Engineer: The chemical problem here is a greasy patch broken up by charged and polar groups. A binder has to bury oily side chains without stranding any charges. Which protein is this?

Analyst: It is a PTS EIIA type-2 domain-containing protein from an unclassified Candidatus Omnitrophota bacterium. Everything we discuss is computed, not measured: the structures are predicted, and each binding change reflects how a structure prediction model scores that variant's interface.

Engineer: These are the sequences we start from.
Target: MQARLSDFFKKDFCSLDLKAATKEGAIREIAALLSKSGKLKDNERFVSDLLGKWRHNPGCFDKKTAIAHSLSESVDGLVAGFGRSKNGIDFNAPDCEKANLVFLIGANPRDLDIYLVMLAKLSKLLSEEFFRRELSSAVTHSEIISIIKRFEVR
Starting binder, a 94-residue minibinder: DEFRREMRRAFRLMIRAIEELEDEDDEERDETNKRIFLIYLSVMIEYLEYEGFDKEFYRKLERLARRFRRNGRESLRDYIEELREVLRDYRDSQ

Analyst: The target's oily surface includes Leu112, Tyr115, Leu116, Leu119 and Ala120, with Trp54 and Phe61 on nearby loops. Around them sit Asp62, Lys63, Glu73 and Lys124. The binder's helix 2 supplies most of the contacts, and Met14 on helix 1 adds packing against Leu112 and Leu116.

Engineer: Start on helix 4. Real talk, is D92R bad news for binding?

Analyst: No, it's neutral news: predicted binding is about the same, and the starting binder remains the incumbent. Neither Asp92 nor Arg92 has a steady target contact, so the reversed charge probably has nothing to act on.

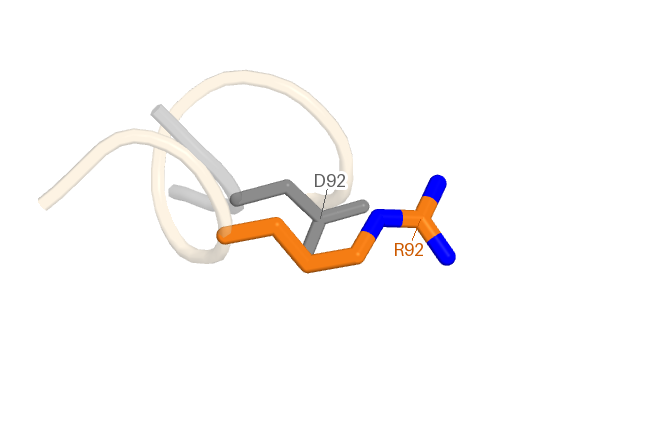
D92R, with the old side chain in gray and the new one in orange; no target residue is close enough to be drawn. Only one of the repeated predictions is pictured each time, with dashes for its possible hydrogen bonds; the text follows the consensus of the predictions, so the two can differ.

Engineer: Now two substitutions on helix 2, I39Y and I45T. Would you be able to tell me whether they damage the interface?

Analyst: Yes, predicted binding suffers badly, and the incumbent stays. In the incumbent, Ile39 packs against Leu119 and Ile45 against Trp54. The variant has no reliable predicted pose, so its contacts can't be read. Tyr39 may be too bulky and Thr45 too polar, but the pair can't be separated.

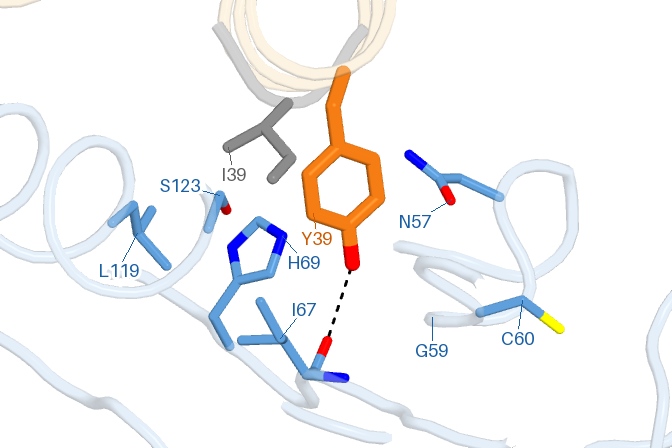
I39Y, with the target's His69, Leu119 and Ser123 among the residues drawn.

Engineer: Do V43F and E49W, also on helix 2, improve binding to the target?

Analyst: No, they make predicted binding far worse, so the incumbent holds. Val43 sits against Tyr115 and Leu116, while Glu49 only grazes Lys53 and Trp54. Again the model settles on no trustworthy pose. Two larger aromatic side chains may simply not fit, though either could be the culprit.

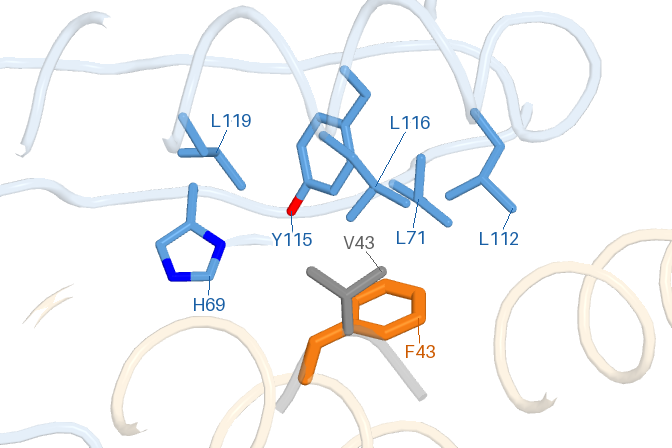
V43F, with the target's Leu112, Tyr115, Leu116 and Leu119 among the residues drawn.

Engineer: Real talk, is Y40Q bad news for binding?

Analyst: No, the prediction is roughly neutral, and the incumbent is unchanged. Tyr40 packs on Leu116 and its side chain hydrogen-bonds to that residue's backbone. Gln40 loses both and makes only slight contact with Ala120. Elsewhere, Ile36 gains packing on Phe61 and Ile39 on His69, which may offset the loss.

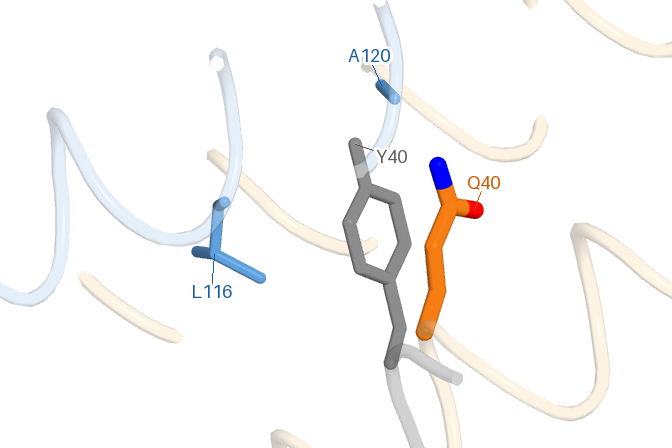
Y40Q, with the target's Leu116 and Ala120.

Engineer: Would you be able to tell me whether M14R on helix 1, together with E46K on helix 2, damages the interface?

Analyst: Yes, predicted binding likely suffers a large loss, and the incumbent stays. Met14 packs on Leu112 and Leu116; Glu46 packs on Ser70 and hydrogen-bonds to Tyr115. No dependable pose replaces those contacts. Arginine is a poor match for two leucines, which may explain part of the drop, but E46K could contribute too.

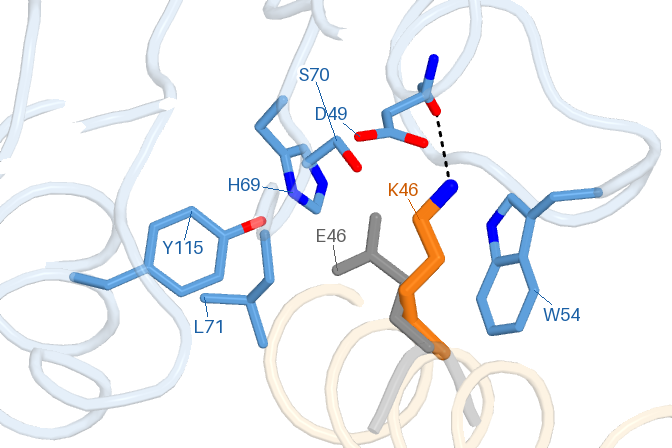
E46K, with the target's Trp54, Ser70, Leu71 and Tyr115 among the residues drawn.

Engineer: Does the design carrying A10I on helix 1 and R35E on helix 2 improve binding?

Analyst: No, it's roughly neutral by prediction, so the incumbent remains. Ile10 now packs on Leu112 and Leu116, which Ala10 hardly reaches. Glu35 still packs on Phe61 but gives up Arg35's salt bridge with Asp62, as expected when the charge flips. Met14 also loses Leu112. Gains and losses may cancel, but the design can't show what either substitution does alone.

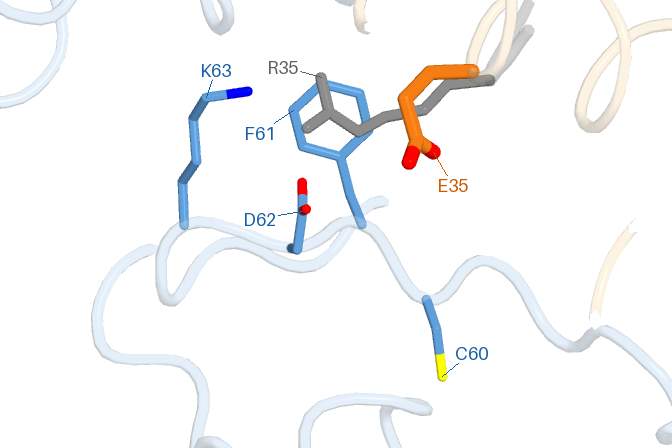
R35E, with the target's Cys60, Phe61, Asp62 and Lys63.

Engineer: Real talk, are I36W and Y47A on helix 2 bad news for binding?

Analyst: Yes, predicted binding falls sharply, and the incumbent is kept. Ile36 packs on Ala120, Ser123 and Lys124, and Tyr47 on Leu71. With no credible pose for the variant, the cause stays open: Trp36 may be too large, Ala47 too small, or both.

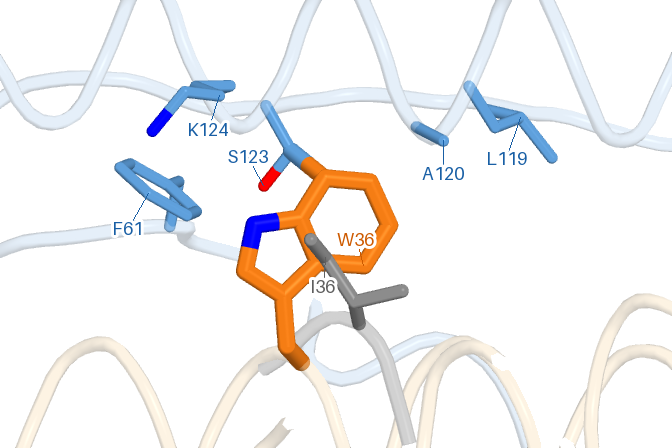
I36W, with the target's Phe61, Leu119, Ala120, Ser123 and Lys124.

Engineer: Would you be able to tell me whether M14F on helix 1 and I45V on helix 2 damage the interface?

Analyst: No, they likely benefit binding, and by a large predicted margin, so this design becomes the incumbent. Phe14 keeps Met14's packing on Leu112 and Leu116. Val45 loses steady contact with Trp54, and Tyr40 loses its hydrogen bond to Leu116's backbone, while Arg69 gains one to His56's backbone. An aromatic ring suits an oily patch, but the contacts don't account for so large a gain or divide the credit.

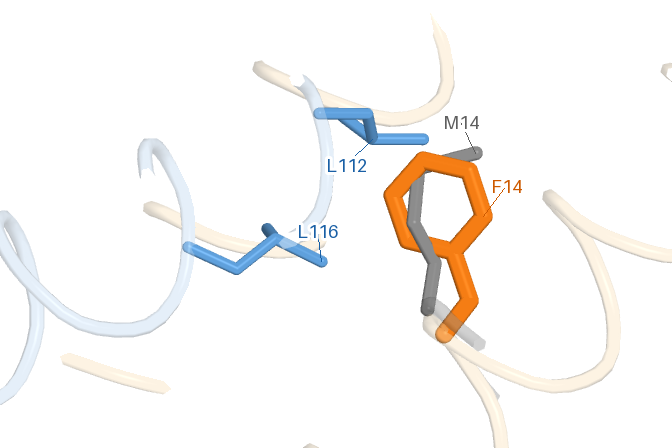
M14F, with the target's Leu112 and Leu116.

Engineer: Does E6I, on helix 1, improve binding?

Analyst: No, it makes predicted binding worse, so the M14F, I45V design stays the incumbent. Neither Glu6 nor Ile6 steadily touches the target. The variant gains a Glu24 salt bridge with Lys124, yet Phe14 loses its packing on both Leu112 and Leu116. That lost oily contact may outweigh the gain; why a distant substitution disturbs it is unclear.

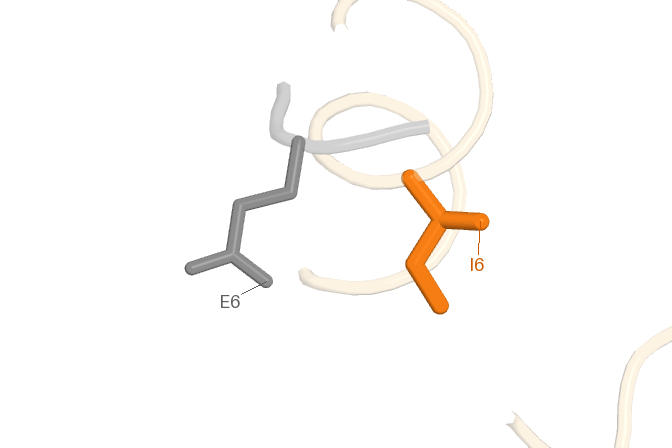
E6I, with the old binder laid onto the new pose; no target residue is close enough to be drawn.

Engineer: Real talk, is A65Y on helix 3 bad news for binding?

Analyst: No, good news: predicted binding rises plainly, and A65Y joins the incumbent. Ala65 has no steady target contact, whereas Tyr65 packs on Pro58. Glu24 also gains a salt bridge with Lys124, and Glu46 a hydrogen bond to Ser70. The larger aromatic side chain probably helps by covering surface that alanine can't reach.

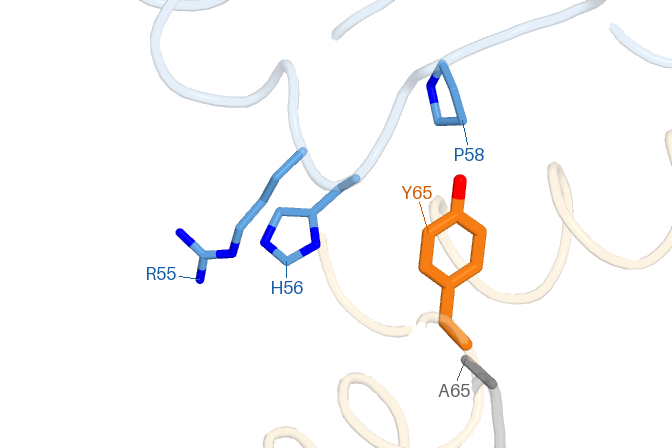
A65Y, with the target's Arg55, His56 and Pro58.

Engineer: Back on helix 2, would you be able to tell me whether R35K and E46Q damage the interface?

Analyst: No, they likely benefit binding, with a clear predicted gain, and both enter the incumbent. Lys35 packs on Phe61 but lacks Arg35's salt bridge with Asp62. Gln46 keeps the hydrogen bonds to Ser70 and to Leu71's backbone, and adds packing on Trp54. An uncharged side chain can still satisfy those polar partners, but the pair's credit can't be split.

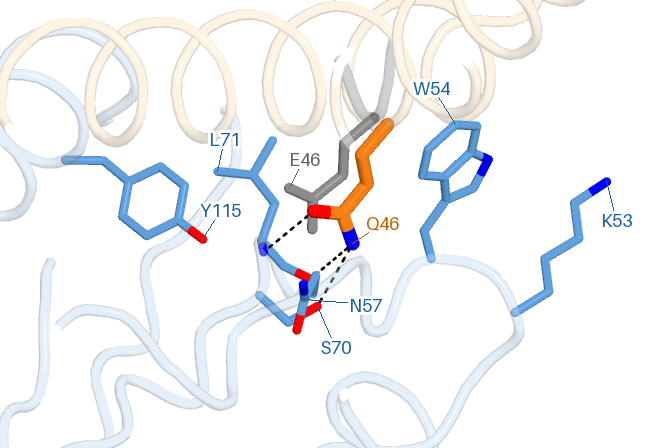
E46Q, with the target's Trp54, Ser70, Leu71 and Tyr115 among the residues drawn.

Engineer: Do R29H and S42D, both on helix 2, improve binding?

Analyst: No, predicted binding gets worse, so the incumbent stands. Position 29 has no steady target contact before or after. Ser42 lies only at the edge of Trp54 and His69; Asp42 packs on His69, but Gln46 loses its hydrogen bond to Ser70. That loss may matter, though this design can't assign blame.

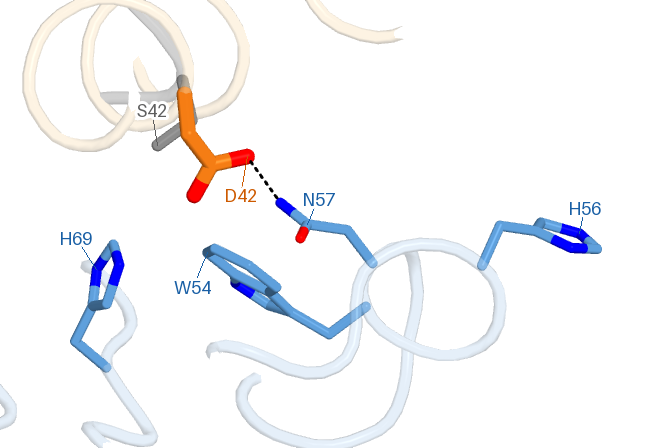
S42D, with the target's Trp54, His56, Asn57 and His69.

Engineer: Real talk, is R29H bad news when paired with Y40F instead?

Analyst: No, it's neutral news: predicted binding barely moves, and the incumbent is retained. His29 again has no steady contact. Phe40 packs on Leu116 and Ala120 just as Tyr40 does, so the missing hydroxyl probably matters little here.

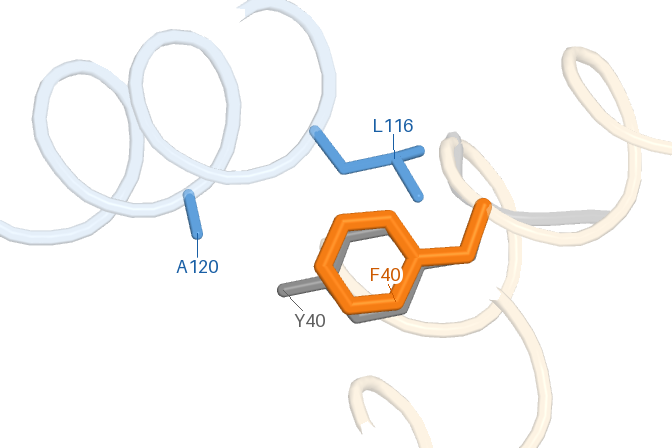
Y40F, with the target's Leu116 and Ala120.

Engineer: Would you be able to tell me whether I39S alone damages the interface?

Analyst: Yes, binding likely suffers, with a large predicted drop; the incumbent stays. Ile39 packs on Leu119, while Ser39 makes only marginal contact with Leu119 and His69. Tyr40 also loses Ala120, and Gln46 loses Trp54. A small polar side chain probably leaves the oily pocket underfilled.

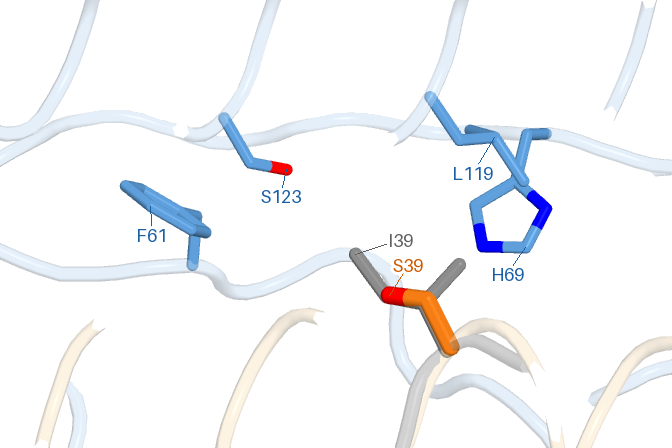
I39S, with the target's Phe61, His69, Leu119 and Ser123.

Engineer: Does S42D by itself improve binding?

Analyst: No, it makes predicted binding worse, so the incumbent keeps serine. Asp42 does gain a salt bridge with Arg55 and a hydrogen bond to His69. But Tyr40 loses Ala120, Tyr47 loses Pro109 and Glu62 loses Trp54. The new polar contacts probably don't repay that lost packing.

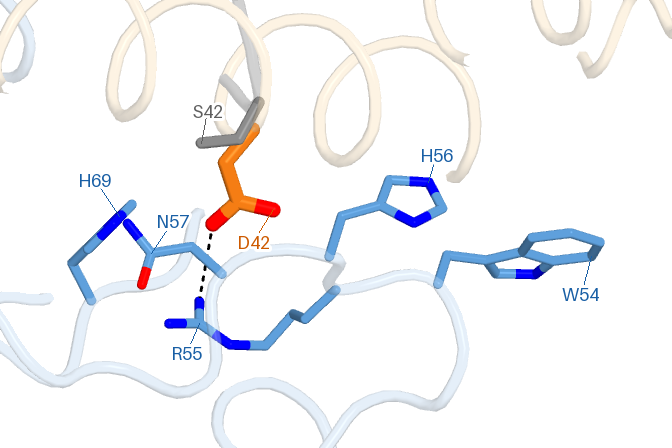
S42D, with the target's Trp54, Arg55, His56, Asn57 and His69.

Engineer: Real talk, are Y40W and V43N bad news for binding?

Analyst: Yes, predicted binding drops steeply, and the incumbent is unchanged. Trp40 keeps Leu116 and Ala120 and adds a hydrogen bond to Leu116's backbone. Asn43 hydrogen-bonds to His69 and Tyr115 but loses Val43's packing on Leu116, and Phe14 loses both its leucines. Polar asparagine is a plausible problem in this oily spot, though Y40W isn't cleared.

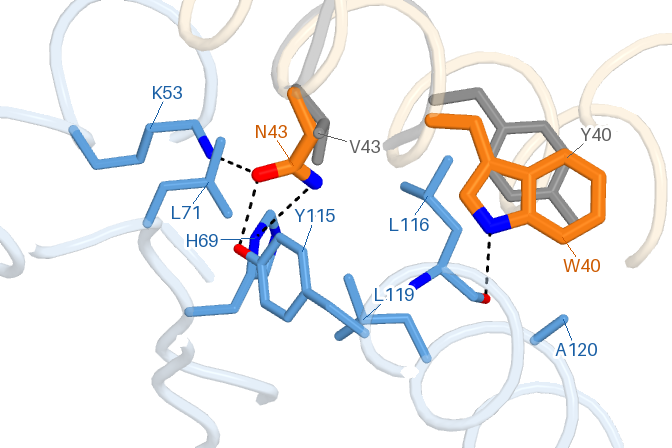
Y40W and V43N, with the target's His69, Tyr115, Leu116 and Ala120 among the residues drawn.

Engineer: So which design finishes as the overall best?

Analyst: The one carrying M14F, I45V, A65Y, R35K and E46Q, predicted to be far better than the start.
Final binder: DEFRREMRRAFRLFIRAIEELEDEDDEERDETNKKIFLIYLSVMVQYLEYEGFDKEFYRKLERLYRRFRRNGRESLRDYIEELREVLRDYRDSQ

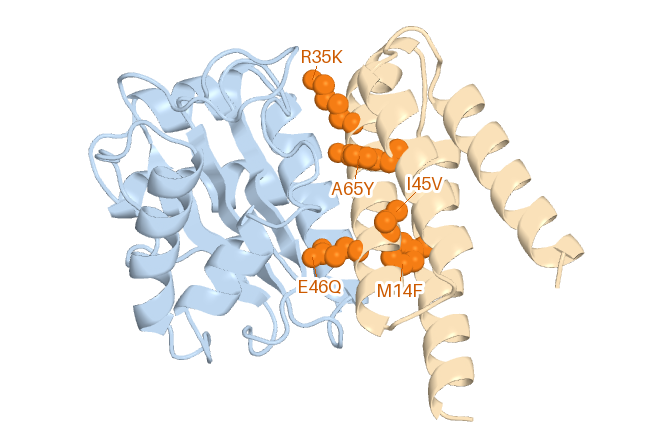
The whole final complex, with the target in pale blue, the binder in pale orange and the side chains that differ from the start as orange spheres.

Engineer: What does this target want from a binder?

Analyst: The predictions favor an oily core. Position 39 wants isoleucine against Leu119: serine alone is costly, and tyrosine fails alongside I45T. Positions 36 and 43 appear to suit Ile and Val, though every change there is paired with another. Position 14 seems to favor phenylalanine against Leu112 and Leu116, with arginine a likely poor choice; both verdicts come from pairs. Position 40 is tolerant: Gln is neutral alone, and Phe is neutral beside R29H.

Around that core, an aromatic at position 65 helps cover the loop near Trp54 and Pro58. Gln46 suits Ser70 and Leu71, and Lys35 sits well on Phe61, but those two arrive together. What to avoid is a polar group in the oily core, or an acid at position 42, where a new salt bridge comes with weaker predicted binding. Whether any of these designs really binds remains unknown.